Side-chain changes in a nanobody against a lipoprotein

The target is a lipoprotein, or one domain of it: MKKLPHLIGYAVVAATAGLIASCGTTVDSSDHTKHESSSAPSTTRTAGTPSAADVLGPPGVVPLTTPQPPAKLIVDPPIPEALAKGQVFIQYRAENLRIEPVFGPEALKVTPRIGHIHVVVDGAPWHWADASGEPVILVGLPPGPHKVEIILADANHHPLDHVTADFVVP

The starting nanobody, numbered sequentially along its chain, is: ELQLVESGGGLVQAGGSLTVSCAASGFNLRDDFMHWSRQAPGKERELVATISLFDSINYADTVKGRFTISRDNAKNTLYLQMNSLKPEDTAMYYCARTPLSGPNGIYWGQGTQVTVSG

All structures and outcomes here are computed predictions about the interface, not measurements.

The first design puts tyrosine in place of Ser101, in the binder's CDR3 loop. Judged against the starting nanobody, our baseline, its predicted hold on the target is neither firmer nor looser. Either side chain rests against the target's His157, while the binder's Pro103 loses contact with the target's His127. The larger ring finds no new partner, and serine stays.

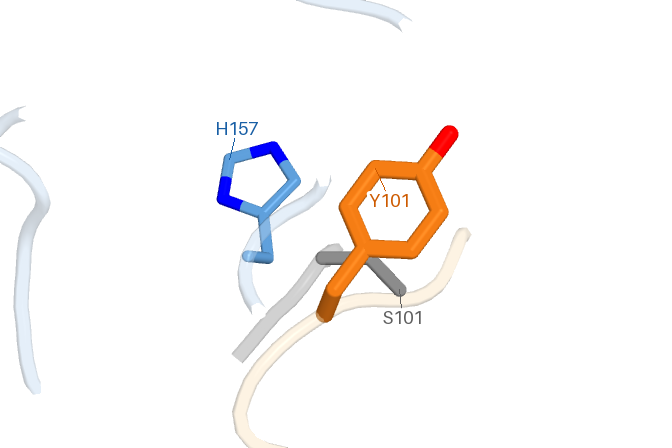
Tyrosine in place of Ser101 near the target's His157, with the old side chain gray, the new one orange and the target residue blue. The close-ups each come from a single predicted structure, whose polar contacts are dashed; the discussion ignores those that don't recur across predictions.

Asparagine in place of Thr50, in CDR2, is predicted to make a poorer binder than the baseline. Both residues hydrogen-bond to the backbone of the target's Gly123. The binder's Pro103 leaves the target's His127, but that happens without penalty in the previous design, so the contacts do not explain the decline. Threonine stays.

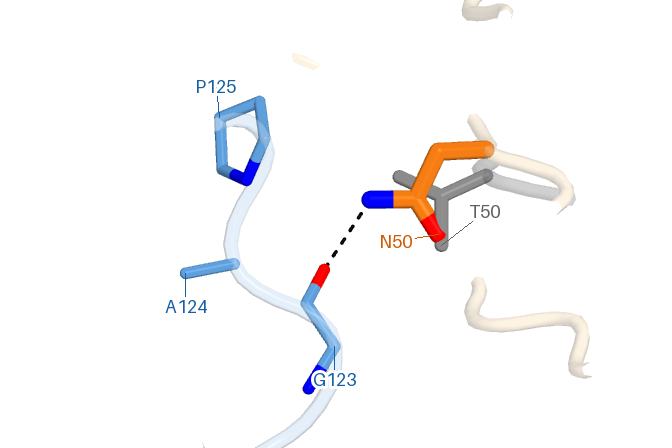
Asparagine in place of Thr50, with the target's Gly123, Ala124 and Pro125.

According to the structural model, isoleucine in place of Phe54, in CDR2, greatly decreases binding. The phenylalanine ring lies against the target's Ile151, Pro159 and His162, and with isoleucine the nanobody cannot be placed reliably. Isoleucine is also hydrophobic, which suggests that this patch needs the size or flatness of a ring. The change is dropped.

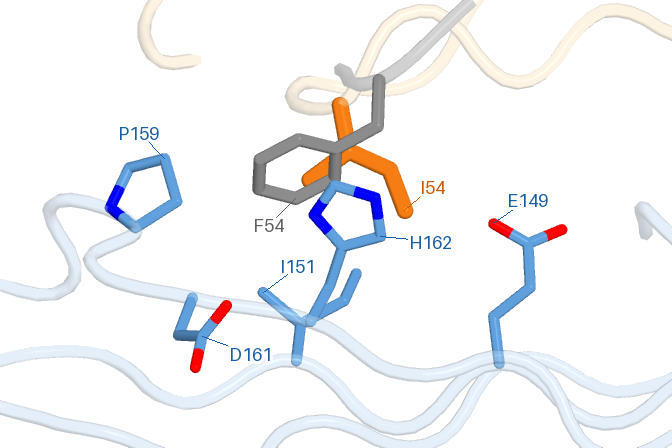
Isoleucine in place of Phe54, with the target's Ile151, Pro159 and His162.

With methionine in place of Phe33, in CDR1, the modelled grip is about as firm as the baseline's. Methionine keeps the ring's contacts with the target's Val120 and His127 but trades Ile151 for Pro125. The nanobody shifts, bringing its Thr98 against the target's Pro125 and its Pro103 away from His127. A flexible nonpolar chain seems an adequate substitute, but it offers no advantage and is not kept.

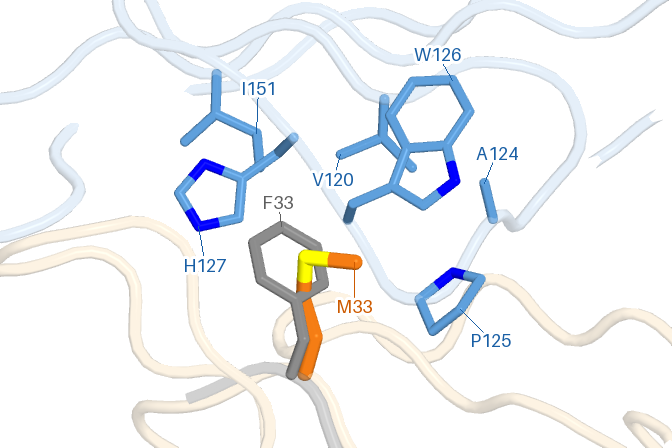
Methionine in place of Phe33, with the target's Val120, Pro125, His127 and Ile151.

Tyrosine in place of Leu100, in CDR3, is predicted to leave the binder essentially as good as before. Leucine sits against the target's His118, His157 and Pro159. Tyrosine keeps these partners, reaches Ile151, and forms hydrogen bonds to the His157 backbone and, through its own backbone, to His127. The binder's Thr98 also settles against the target's Pro125. However, the binder's Thr50 and Asn58 let go of the target's Gly123, as Pro103 does of His127. The gains and losses plausibly cancel, and leucine stays.

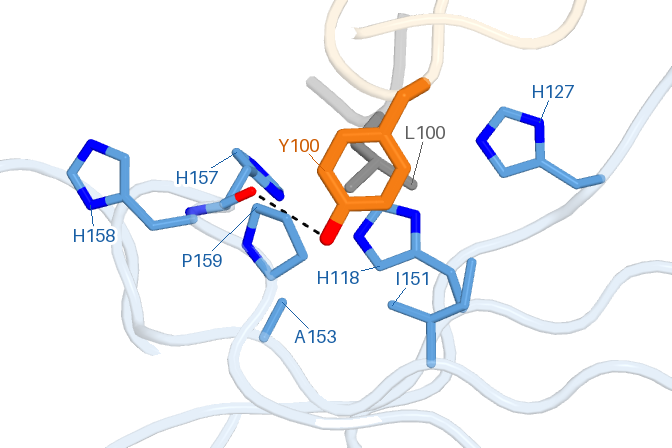
Tyrosine in place of Leu100, with the target's His118, His127, Ile151, His157 and Pro159.

In the model, glycine in place of Ser56, in CDR2, leaves binding about the same. The serine's hydrogen bond to the target's Lys147 disappears, glycine makes no lasting contact, and the nanobody shifts. That bond appears to be worth little, perhaps because water can satisfy a lysine equally well. The baseline stands.

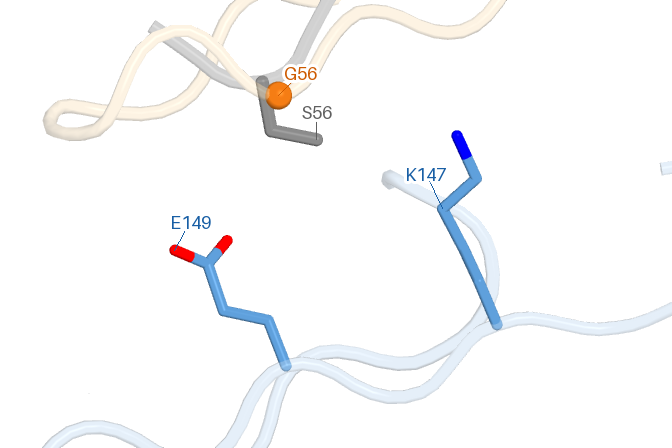
Glycine in place of Ser56, with the target's Lys147 and Glu149.

Glutamine in place of the binder's Leu100 gives a far looser predicted hold than the baseline. Leucine's fit against the target's His118, His157 and Pro159 gives way to a complex with no dependable arrangement. A polar amide is probably a poor cover for these rings, since burying it means stripping away its water. Leucine is retained.

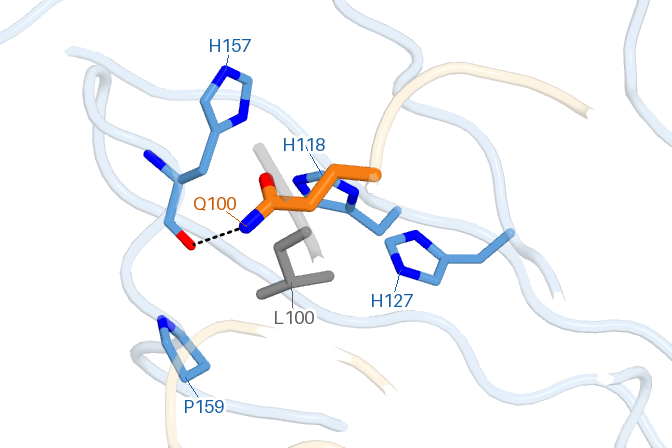
Glutamine in place of Leu100, with the target's His118, His157 and Pro159.

Tyrosine in place of Pro103, in CDR3, is expected to make neither a better nor a poorer binder. Proline leans on the target's His127, whereas tyrosine finds no consistent partner. The proline contact therefore looks dispensable, in keeping with the earlier designs that lose it at no overall cost. The baseline is unchanged.

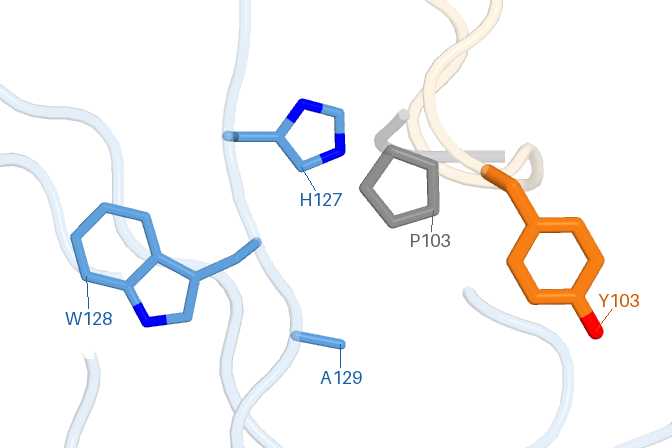
Tyrosine in place of Pro103, with the target's His127, Trp128 and Ala129.

According to the model, threonine in place of the binder's Phe54 sharply decreases binding, and no trustworthy complex emerges. Threonine is short and partly polar, so it presumably cannot span the target's Ile151, Pro159 and His162 as the ring does. The change is discarded.

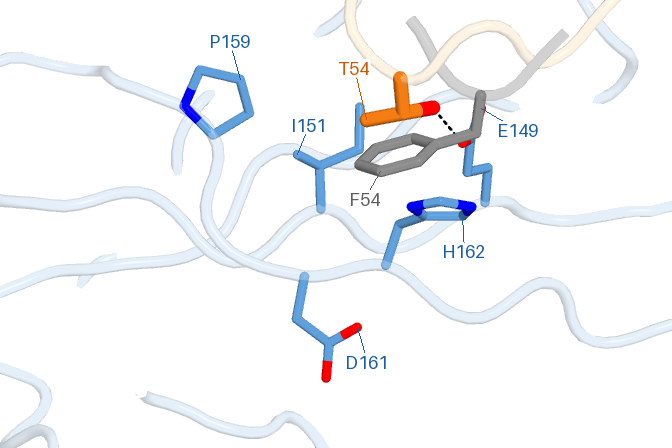
Threonine in place of Phe54, with the target's Ile151, Pro159 and His162.

With histidine in place of the binder's Leu100, the computed hold is much looser than the baseline's. The nanobody's position becomes uncertain, so no new contacts can be read. Since tyrosine is tolerated, a ring as such is unlikely to be the problem. Histidine's smaller, more polar ring may simply replace leucine poorly against the target's His118, His157 and Pro159, and it is not kept.

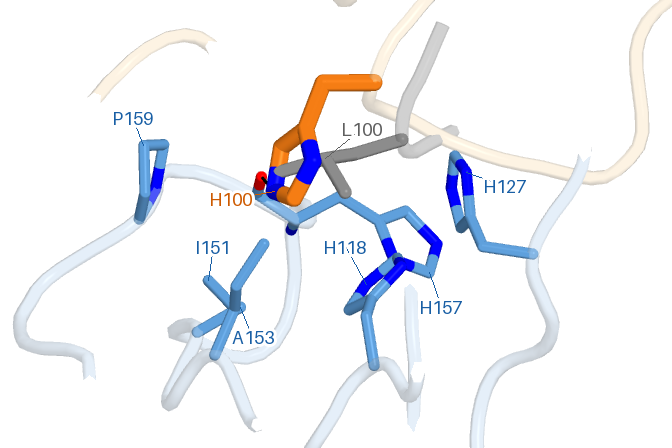
Histidine in place of Leu100, with the target's His118, His127, His157 and Pro159.

Glutamate in place of the binder's Leu100 is predicted to make a far poorer binder, again without a reliable placement. One might expect a carboxylate to pair with the target's His118 or His157, but histidines are mostly uncharged near neutral pH. Together with Pro159, they seem to act as a packing surface that prefers leucine or the broad face of tyrosine. Leucine remains.

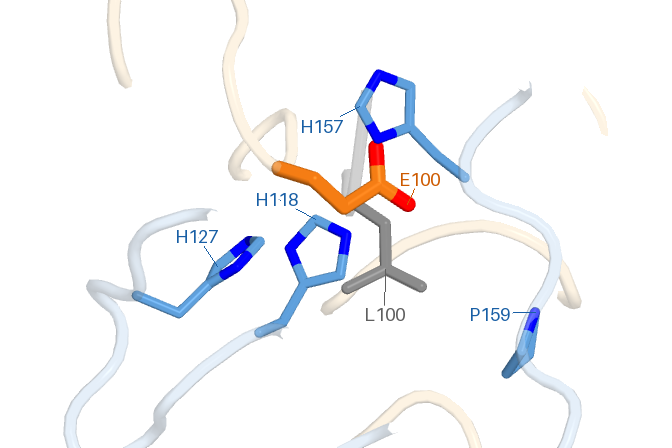
Glutamate in place of Leu100, with the target's His118, His157 and Pro159.

Aspartate in place of His35, in CDR1, leaves modelled binding practically unaffected. Histidine presses on the target's Pro125, which the shorter aspartate only grazes. The binder also loses the hydrogen bond from its Thr98 to that proline's backbone, and the contact from its Pro103 to the target's His127. The contacts do not show why these losses cost so little. Histidine stays.

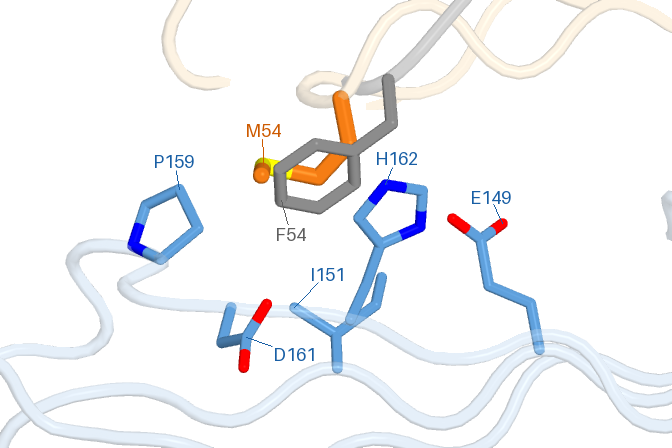
Methionine in place of Phe54, with the target's Ile151, Pro159 and His162.

Methionine in place of the binder's Phe54, tried on the same baseline just before that aspartate design, gives a far looser predicted hold. No credible complex replaces the one in which the ring covers the target's Ile151, Pro159 and His162. Methionine is long and nonpolar, but it apparently cannot stand in for a rigid ring here as it does at position 33. The change is set aside.

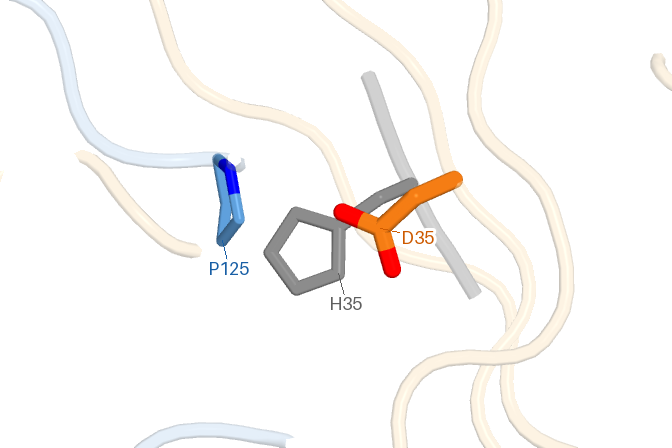
Aspartate in place of His35, with the target's Pro125.

Leucine in place of the binder's Phe54 is predicted to make a much poorer binder, with no settled position on the target. Isoleucine, threonine, methionine and leucine all fare badly here, so hydrophobicity alone seems insufficient. The likeliest reading is that the target's Ile151, Pro159 and His162 call for a flat aromatic face. Phenylalanine stays.

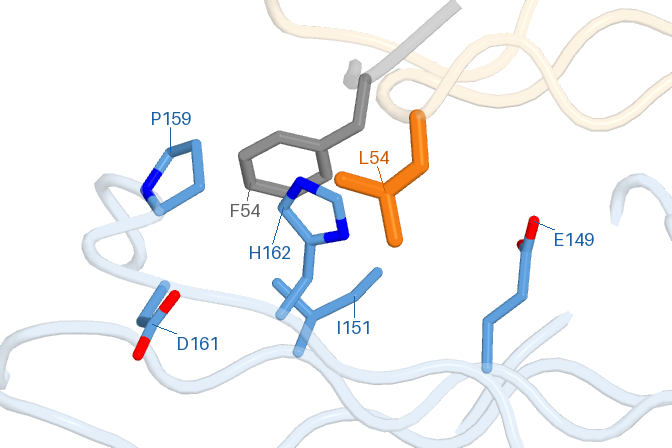
Leucine in place of Phe54, with the target's Ile151, Pro159 and His162.

According to the model, proline in place of the binder's Phe33 decreases binding. The ring's fit against the target's Val120, His127 and Ile151 gives way to an uncertain complex. Proline lacks the reach of phenylalanine or methionine and also constrains the backbone, and either could be responsible. The change is dropped.

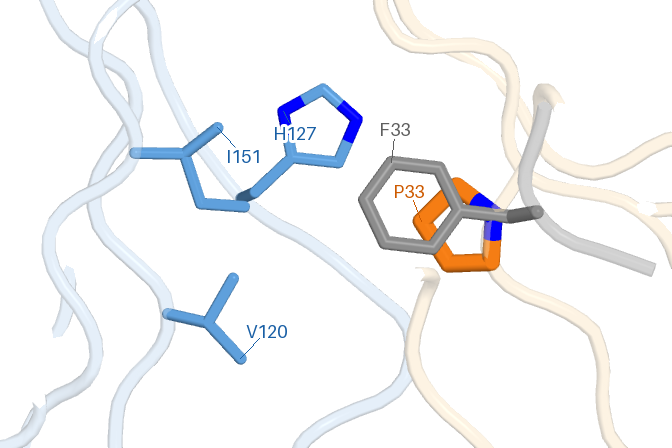
Proline in place of Phe33, with the target's Val120, His127 and Ile151.

With threonine in place of Ser56, in CDR2, the predicted hold is firmer than the baseline's. Serine hydrogen-bonds to the target's Lys147, whereas threonine bonds to Glu149 and also rests against it. The nanobody shifts, and its Phe54 gains contact with the target's Asp161. Since glycine here makes little difference, the gain plausibly comes from combining a hydroxyl with an extra methyl group that can lie against the strand. This design becomes the baseline.

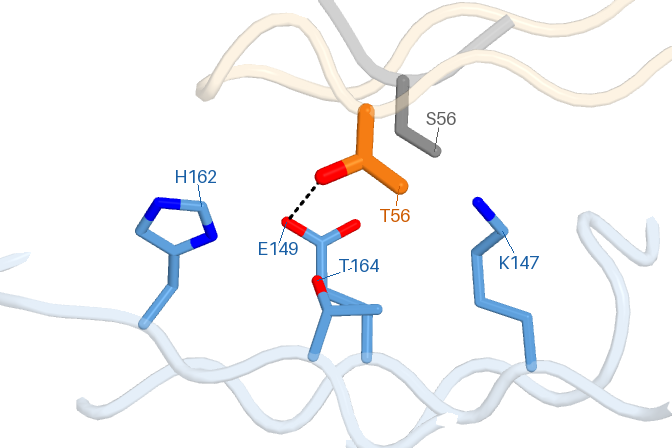
Threonine in place of Ser56, with the target's Lys147, Glu149, His162 and Thr164.

Tyrosine in place of the binder's Ser101, now alongside Thr56, is predicted to make a better binder. Both serine and tyrosine touch the target's His157, so the contacts do not explain why a previously neutral change helps. Perhaps the shift that accompanies Thr56 lets the two rings meet more favorably. Tyr101 joins Thr56 in the baseline.

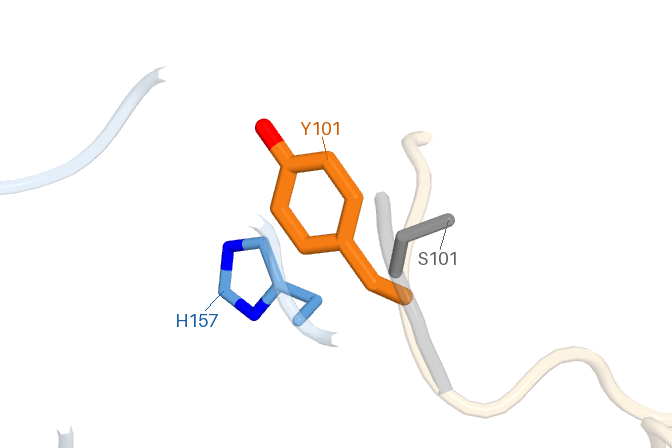
Tyrosine in place of Ser101, with the target's His157.

According to the structural model, tyrosine in place of Asn58, in CDR2, increases binding. In the current baseline, asparagine touches the target's Asp122, Gly123 and Lys147. Tyrosine keeps Asp122 and Gly123 but leaves Lys147, and the binder's Leu100 now reaches the target's Ile151. The broad ring may cover this target loop better, or the benefit may come from improved seating of the leucine. The change is kept.

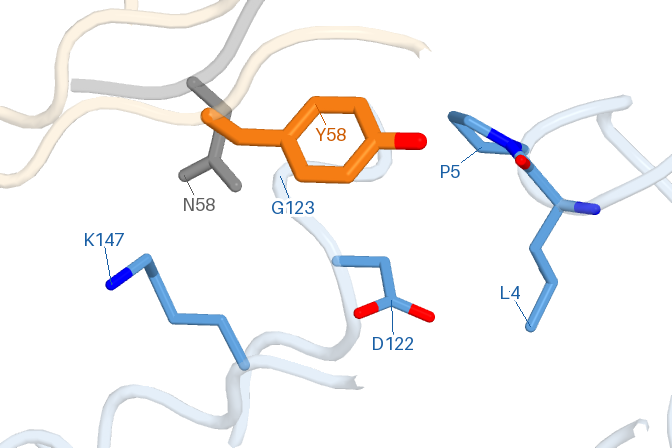
Tyrosine in place of Asn58, with the target's Asp122, Gly123 and Lys147.

The best design overall carries Thr56, Tyr58 and Tyr101. Its interface is modelled with confidence, and it is predicted to bind far better than the starting nanobody.

Its sequence is: ELQLVESGGGLVQAGGSLTVSCAASGFNLRDDFMHWSRQAPGKERELVATISLFDTIYYADTVKGRFTISRDNAKNTLYLQMNSLKPEDTAMYYCARTPLYGPNGIYWGQGTQVTVSG

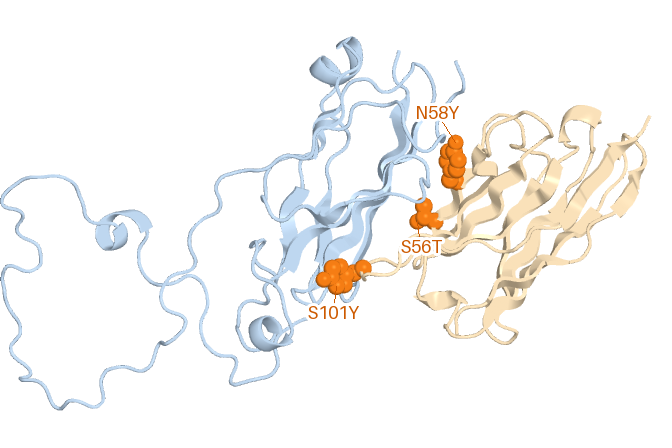
The whole final complex, with the target pale blue, the binder pale orange and the side chains that differ from the start as orange spheres.

The predictions favor a binder that covers the target's Ile151, Pro159 and neighboring histidines with large, mostly nonpolar side chains. Binder positions 54 and 100 appear to carry the interface. Position 54 wants phenylalanine over every alternative tried, and position 100 accepts leucine or tyrosine. Position 33 needs the reach of phenylalanine or methionine toward the target's Val120 and His127.

Around this core, the predictions favor threonine at 56 against the target's Glu149, threonine at 50 and tyrosine at 58 by the target's Gly123, and, with Thr56 present, tyrosine at 101 on the target's His157. Binder positions 35 and 103 are indifferent to the changes tried. The choices to avoid are aliphatic or small polar residues at 54, glutamine, histidine or glutamate at 100, proline at 33 and asparagine at 50.